# Tuning a helical minibinder against methyltransferase G

The starting design is a 75-residue minibinder that rests two helices against bacterial ribosomal RNA small subunit methyltransferase G. Nothing here has been assayed: the structures and all effects on binding are a model's predictions.

Target sequence: MSKEEFIRLLETKGIFLKEFQIKQFQLYFKTLVEWNKKMNLTAITDEEEVYLKHFYDSLTIAFDFDFNNQSIIDVGAGAGFPSIPLKIVYPDLKITIVDSLTKRITFLNHLFQELALSDCKAISARAEEYAKDNREKCDIVMARAVAKLNILDELCLPLVKVGGYFLALKGLKADEELNEAKKGISILGGKVEKVVDFTLTNENHRSNIVIKKIKATPNKFPRMFAKIKKQPL

Starting binder: SIQAAVDKIEEYIDNLGKLRAIWLEGGVGAGELRRLLARYGRQMRRVARENPDPRVAAAYRRFQRADRALLRLIS

The two are predicted to dock like this:
């Protein structure tokens, strides 16, 4: 996906990038490749693959969900995906990235300055530990392909305020993971509102899952990560 | 701010003009365009509701007229 194709495809989705935002994506790519020489941020460094598999892929959730000025926690975002592409397009979003790897936090803080992003912060923490002081306060929690859905649900749903959303971006068809996760989602206070299955332009399969927080998560969740991983709900 | 709300509504009015051009060129289907317009409508109604001011209301009414004109064109 060329930069020109990226811009044109977003226009067909009702997203018209300003010149400033186009430059933010260009600088994001350059900064990502530069820093990836010093640390292992991504396996994808080809410009056209970054525009497709990172930038465009991150924005696909915006085709089926209304972003405006919400608070977002992005769990395990790595090099800032999906939340930073969304922040470029929707500058009024308030972004908190939670990632346990300190080197990624260093990169993200640099990126926020390079792109002149306000209301962005990156926190070195485990998601289940972060939830202890940040329970059910956030409008939206996001995660992209960092674990199986039933693990992600227990990490993410406790952070979501009642009436808010957990948005899961999966790299494959979600059917099996959803069947395994239905019980846990209900226990955690969530309800699956929408599942959007699609293919990226290169036959890469994706599922975007919208889970509404309809009631409070019981206080015993999240469990210790070892239990979550070994015995997912 | 009120001026930021007016500017955002004006941006979306301009976007409707661009969507019309894309539709005329065959770049988007009528069904998809209707879904996009519904989302624009929700977003601009929220901006107008959160910023009660005569200038915002006037910009929002201009948005609504442009939205209806495009809906008629693709019907």
């Amino acid at each position: 996906m060329s930069k020109e194709e990226f811009i044109r495809l977003l226009e067909t989705k009702g997203i018209f990038l300003k010149e400033f935002q186009i430059k933010q994506f260009q600088l994001y790519f350059k900064t990502l490749v530069e820093w990836n020489k010093k640390m292992n941020l991504t396996a994808i460094t080809d410009e056209e693959e970054v525009y497709l598999k990172h930038f465009y892929d991150s924005l696909t959730i915006a085709f089926d969900f209304d972003f405006n000025n919400q608070s977002i926690i992005d769990v395990g975002a790595g090099a800032g995906f999906p939340s930073i592409p969304l922040k470029i397009v929707y500058p009024d979003l308030k972004i908190t990235i939670v990632d346990s790897l300190t080197k990624r936090i260093t990169f993200l803080n640099h990126l926020f300055q390079e792109l002149a992003l306000s209301d962005c912060k990156a926190i070195s923490a485990r998601a289940e530990e972060y939830a202890k002081d940040n329970r059910e306060k956030c409008d939206i929690v996001m995660a992209r392909a960092v674990a199986k859905l039933n693990i992600l649900d227990e990490l993410c749903l406790p952070l979501v305020k009642v009436g808010g959303y957990f948005l899961a971006l999966k790299g494959l068809k979600a059917d099996e993971e959803l069947n395994e996760a239905k019980k846990g989602i209900s226990i955690l206070g969530g309800k699956v509102e929408k599942v959007v299955d699609f293919t990226l332009t290169n036959e890469n399969h994706r599922s975007n899952i919208v889970i509404k927080k309809i009631k409070a998560t019981p206080n015993k969740f999240p469990r210790m990560f070892a239990k979550i991983k070994k015995q997912p709900l | 701010s009120i001026q930021a709300a007016v500017d955002k509504i004006e941006e979306y009015i301009d976007n409707l003009g661009k969507l019309r051009a894309i539709w005329l060129e065959g770049g988007v289907g009528a069904g998809e365009l209707r879904r996009l317009l519904a989302r624009y409508g929700r977003q601009m109604r929220r901006v107008a509701r959160e910023n009660p001011d005569p200038r915002v209301a006037a910009a929002y009414r201009r948005f609504q007229r442009a939205d209806r004109a495009l809906l008629r064109l693709i019907s």

On binder helix 1, Asn15, Lys18, Leu19 and Ile22 gather around target Phe16, while binder Lys8 and Glu11 form salt bridges with target Asp92 and Lys18. On helix 2, Glu32, Leu36 and Tyr40 meet target Lys13 and Gly14, and a row of arginines at 39, 42 and 46 faces the target stretch from Ala62 to Asn68. Each candidate is made from, and compared with, the incumbent, the best design so far.

## 1. N15M + R39Y

Binder Asn15 lies against target Phe16. Binder Arg39 hydrogen-bonds to the backbone of target Ala62 and Phe63, leans on Phe63 and pairs with Asp66. The candidate is a far poorer predicted binder, so the start remains the incumbent. The model cannot place the variant reliably. Losing arginine's charge and hydrogen-bond donors is a plausible cause, though Met15 may contribute.

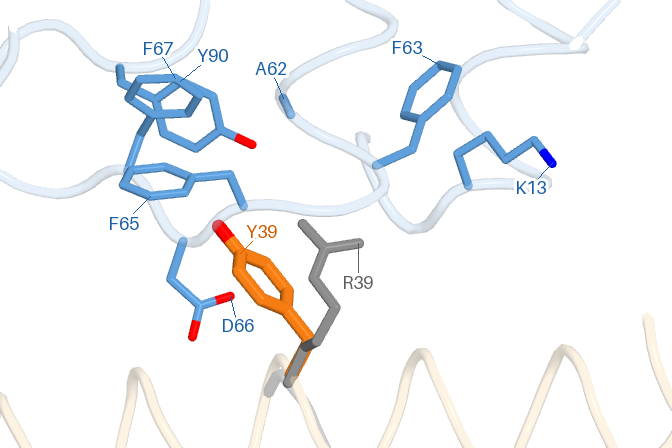
R39Y, overlaid on the earlier pose near target Ala62, Phe63 and Asp66, with the old side chain gray, the new one orange and target residues blue. Throughout, dashed lines are the polar contacts of just the one model drawn; the text goes by what most predictions agree on, which may be fewer bonds.

## 2. W23Y + R35K

Neither Trp23 nor Arg35 of the binder has a consistent partner on the target. This pair comes out ahead in the prediction, and both substitutions are carried forward. Tyr23 still makes no lasting contact, but Lys35 forms a salt bridge with target Asp64. The charge is unchanged, so lysine may simply fit the distance better, although an effect of Tyr23 cannot be excluded.

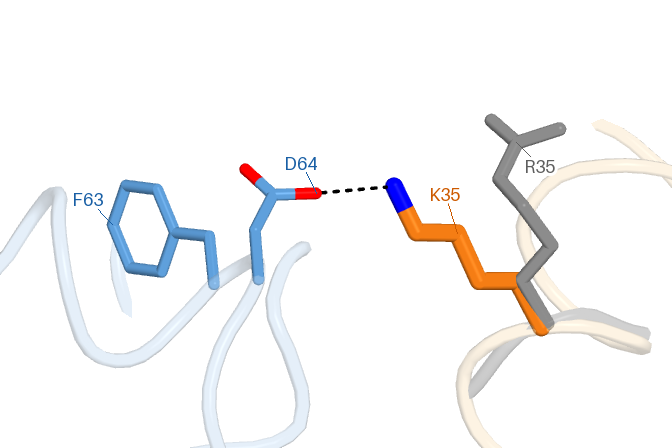
R35K beside target Phe63 and Asp64.

## 3. E11L + N15D + K35E

Binder Glu11 pairs with target Lys18, Asn15 touches target Phe16, and Lys35 pairs with target Asp64. The candidate is expected to be a much weaker binder and is dropped. No dependable binding arrangement emerges. Electrostatics may explain this: leucine cannot make a salt bridge, glutamate would repel target Asp64, and aspartate would put a charge beside an aromatic ring.

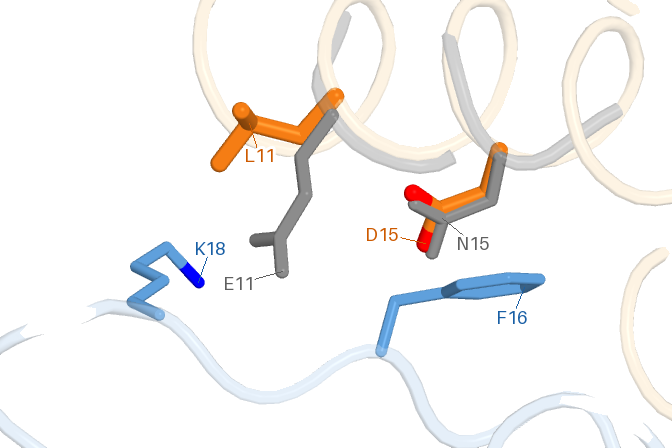
E11L and N15D with target Phe16 and Lys18.

## 4. R39L + R46S

Binder Arg39 engages target Phe63 and Asp66, and Arg46 rests on target Asn68. Replacing both is predicted to destabilize the complex greatly, and the incumbent stays. Leu39 lies against target Asp66, Ser46 only grazes Asn68, and binder Leu19 picks up target Gly14. Leucine can neither balance a carboxylate nor donate a side-chain hydrogen bond, which probably accounts for part of the loss.

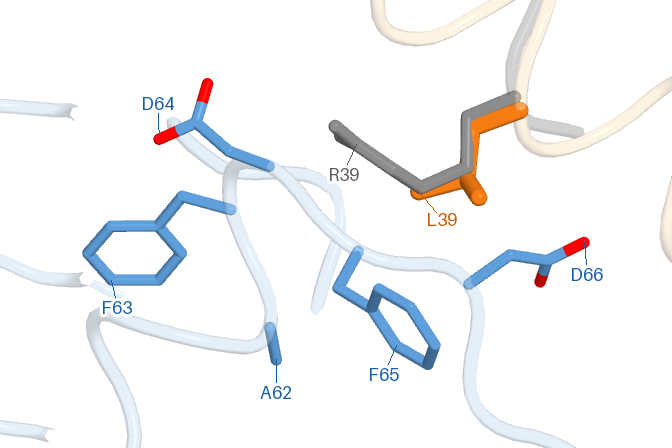
R39L against the target stretch from Ala62 to Asp66.

## 5. N15L + L36Q

Binder Asn15 contacts target Phe16, while Leu36 covers target Lys13 and Gly14. The candidate comes out far behind in the prediction and is set aside. Leu15 still meets Phe16, but Gln36 retains only Lys13, and binder Arg39 loses its bond to the backbone of target Phe63. A polar residue at 36 may seat helix 2 less well, though Leu15 could share the blame.

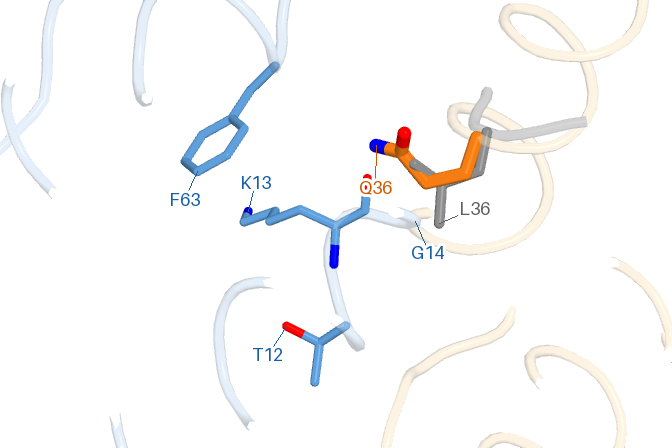
L36Q among target Thr12, Lys13, Gly14 and Phe63.

## 6. L36D + R42K

Binder Leu36 sits over target Lys13 and Gly14, and Arg42 forms a salt bridge with target Asp66. The result is a much poorer predicted binder, and neither substitution is kept. Its placement is too uncertain to read contacts. Lysine preserves the charge at 42, so aspartate is the likelier culprit: taking a carboxylate out of water to fill a leucine's place is costly.

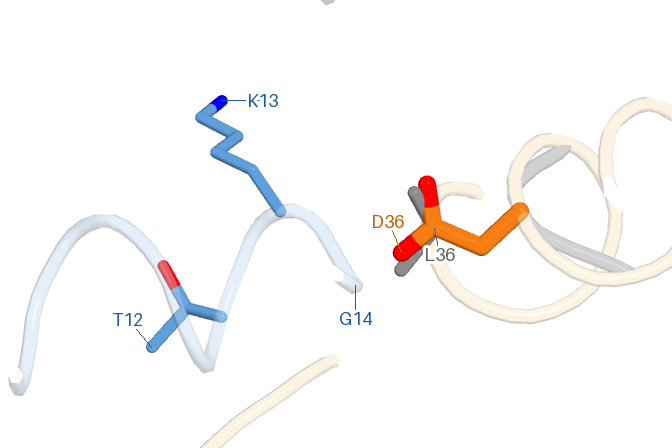
L36D, overlaid on the earlier pose, with target Thr12, Lys13 and Gly14.

## 7. I22Y + L36Q

Binder Ile22 touches target Glu11 and Phe16, and Leu36 touches target Lys13 and Gly14. This candidate is expected to be a weaker binder, leaving the incumbent in place. Tyr22 hydrogen-bonds to target Glu11 and reaches Thr12 but leaves Phe16. Gln36 again misses Gly14, which binder Leu19 now contacts. The new hydrogen bond apparently does not repay the lost nonpolar packing.

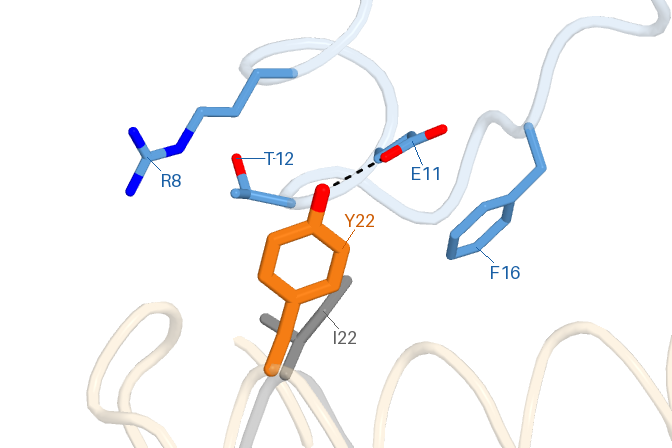
I22Y near target Arg8, Glu11, Thr12 and Phe16.

## 8. K18I + G27N

Binder Lys18 lies along target Phe16, and Gly27, in the loop between the helices, just brushes target Thr12. In the prediction the pair falls far behind, and it is discarded. There is no trustworthy pose to explain why. Branched isoleucine may not drape over the ring as lysine's flexible chain does, or asparagine may alter the loop.

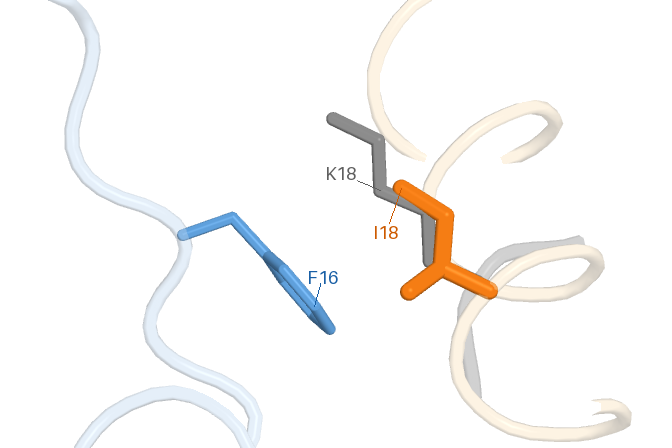
K18I next to target Phe16.

## 9. E25W + K35L + R39Y

Binder Glu25 scarcely reaches target Arg8, Lys35 pairs with target Asp64, and Arg39 holds target Phe63 and Asp66. Together the substitutions are predicted to destabilize the complex severely, so none is retained. The model settles on no clear docking. Two positive charges facing an acidic patch disappear at once, a likely cause, while the tryptophan's part is unknown.

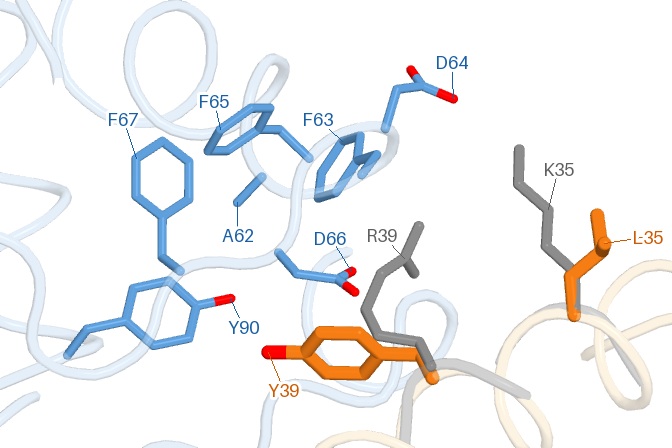
R39Y and K35L with target Phe63, Asp64 and Asp66.

## 10. N15Y + R39V

Binder Asn15 borders target Phe16, and Arg39 spans target Phe63 and Asp66. A far weaker binder is expected, and the incumbent holds. The bound geometry is unresolved, but valine lacks arginine's reach and charge and is less at home in a helix. Tyrosine might also crowd Phe16.

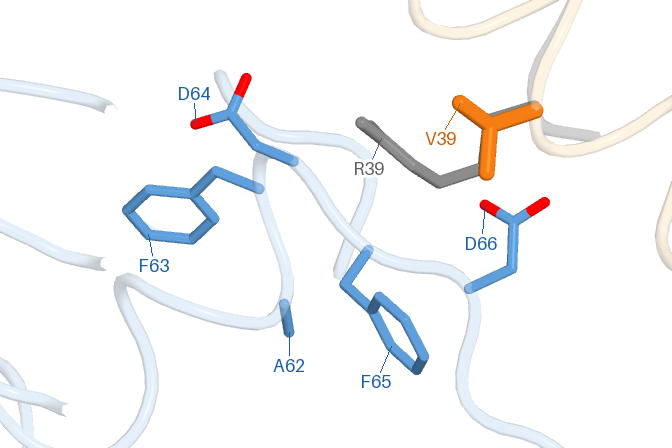
R39V, overlaid on the earlier pose, beside target Ala62 through Asp66.

## 11. N15I + L19V

Binder Asn15 and Leu19 both press against target Phe16. The candidate is a far poorer predicted binder and goes no further. Both new side chains still touch the ring, while binder Tyr40 loses its packing against target Gly14. That modest change hardly explains so large a drop. Perhaps two β-branched residues a turn apart strain helix 1 or shift its fit.

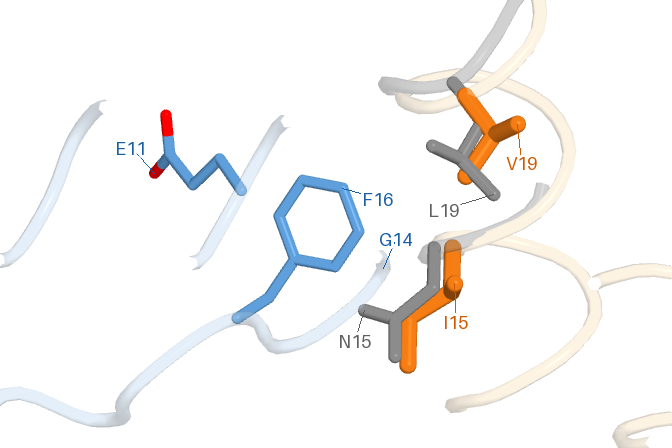
L19V and N15I with target Glu11, Gly14 and Phe16.

## 12. L36Y + R39H

Binder Leu36 rests on target Lys13 and Gly14, a helical turn from Arg39 and its bonds to target Phe63 and Asp66. This pair comes out behind in the prediction and is not adopted. Tyr36 trades Gly14 for Phe63, and His39 hydrogen-bonds to Asp66. Binder Leu19 gains target Gly14, and binder Gln43 bonds to the backbone of target Phe67. Histidine, shorter and mostly neutral, seems to replace only part of arginine's polar role.

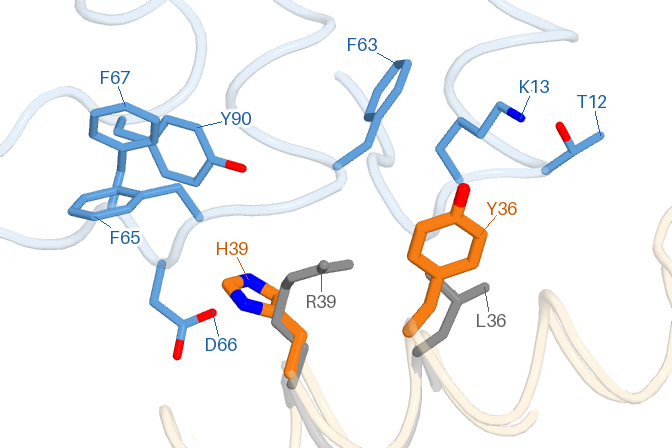
R39H and L36Y near target Lys13, Phe63 and Asp66.

## 13. L36V + V47R + E50Q

Binder Leu36 contacts target Lys13 and Gly14, whereas Val47 and Glu50 have no regular partners. The candidate is a better predicted binder and becomes the incumbent, with all three substitutions.

Val36 keeps both contacts, and Arg47 and Gln50 make no steady ones. Binder Leu19, Val28 and Glu32 gain packing against target Gly14, Thr12 and Lys13, respectively. Binder Lys8 loses its salt bridge to target Asp92, and Arg39 stops leaning on target Phe63. A smaller nonpolar residue at 36 may let its neighbors settle closer, but the more positive net charge could also help.

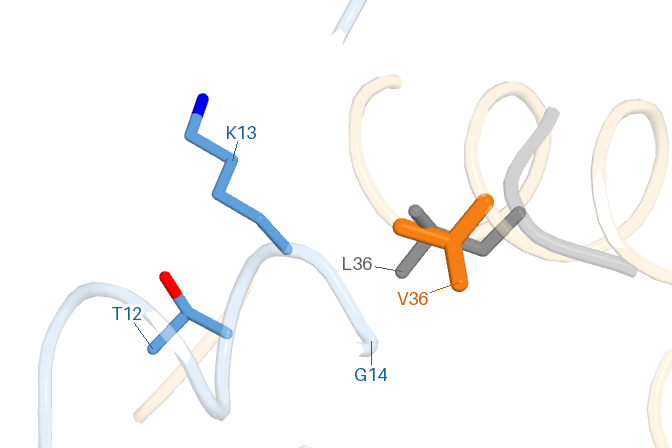
L36V with target Thr12, Lys13 and Gly14.

## 14. N15M + R39Y

The first pair returns in a new setting, where binder Asn15 still touches target Phe16 and Arg39 hydrogen-bonds to the backbone of target Lys13 and Phe63. Again it is predicted to destabilize the complex greatly and is rejected. No reliable pose results. Tyrosine's single hydroxyl probably cannot link two backbone segments as arginine does, though Met15 remains an equally unresolved factor.

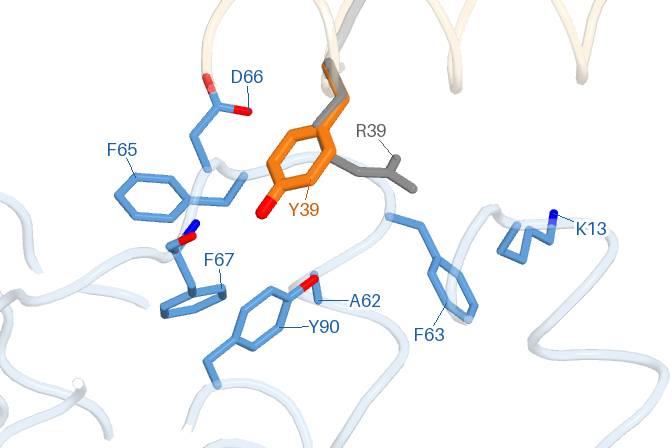
R39Y, overlaid on the earlier pose, near target Lys13, Phe63 and Asp66.

## 15. G27R + R46Q

Binder Gly27 makes only glancing contact with target Thr12, and Arg46 hydrogen-bonds to target Asn68 and Asn69. This candidate is expected to be a stronger binder and takes over as incumbent.

Arg27 bonds to the backbone of target Arg8 and forms a salt bridge with target Glu11. Gln46 keeps a hydrogen bond to Asn68, binder Gln43 and Arg47 add their own, and Arg47 also pairs with target Asp92. Binder Leu19 and Ile22 release target Gly14 and Phe16, respectively. The gain may come from anchoring the loop, from making room for Arg47, or from both.

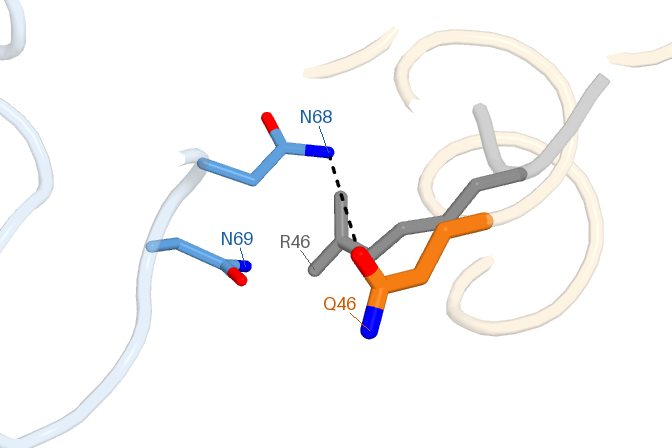
R46Q beside target Asn68 and Asn69.

## 16. I22L + R47V

Binder Ile22 lies against target Glu11, and Arg47 engages target Asn68 and Asp92. The prediction is about level, so the incumbent stays. Leu22 touches both target Glu11 and Phe16, Val47 has no stable contact, and binder Arg27 loses its bond to target Arg8. Added packing may offset the lost polar contacts, or neither position may matter much.

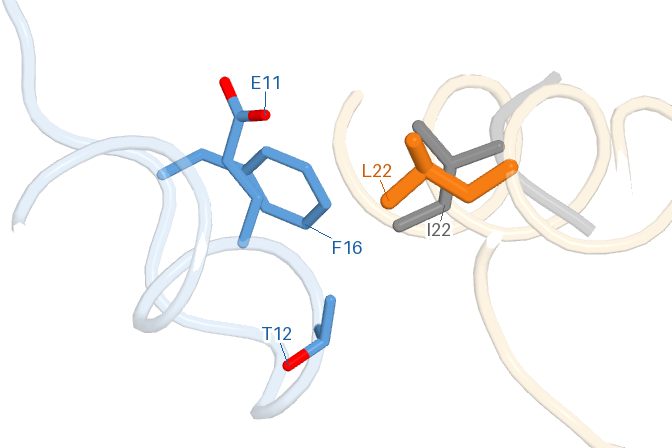
I22L with target Glu11, Thr12 and Phe16.

## The resulting design

Candidate 15 is the best overall and a far better predicted binder than the start. It carries W23Y + G27R + R35K + L36V + R46Q + V47R + E50Q, and its interface is modelled with confidence.

Final binder: SIQAAVDKIEEYIDNLGKLRAIYLEGRVGAGELRKVLARYGRQMRQRARQNPDPRVAAAYRRFQRADRALLRLIS

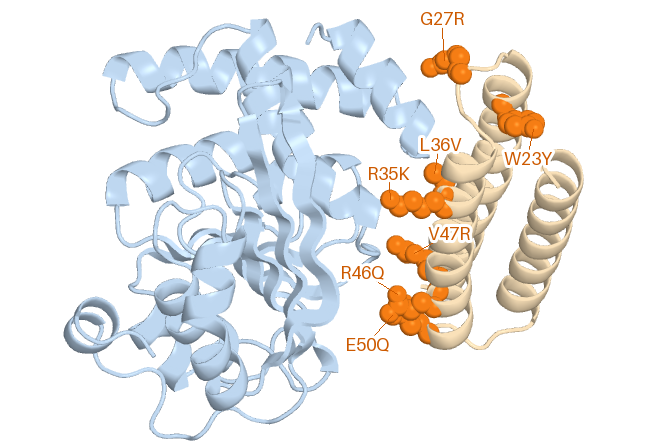
The whole final complex, with the target pale blue, the binder pale orange and side chains that differ from the start as orange spheres.

## What this target wants

Because substitutions always come in groups, preferences at single positions are inferences. On binder helix 1, the predictions favor keeping Asn15, Lys18 and Leu19 around target Phe16, with binder Glu11 opposite target Lys18. On helix 2, they favor a compact nonpolar residue at 36, beside Tyr40, over target Lys13 and Gly14.

Around this packing they favor long, positive side chains on the binder: Arg39 for the target backbone, Lys35 for target Asp64, Arg42 for target Asp66 and Arg27 for target Glu11. Glutamines at binder positions 43, 46 and 50 suit the target loop around Asn68 and Asn69. Binder positions 22 and 47 appear to allow some latitude.

The predictions disfavor candidates that replace binder Arg39 or Asn15, remove the positive charge at 35, put a polar or bulky residue at 36, or introduce β-branched residues at 15, 18 or 19.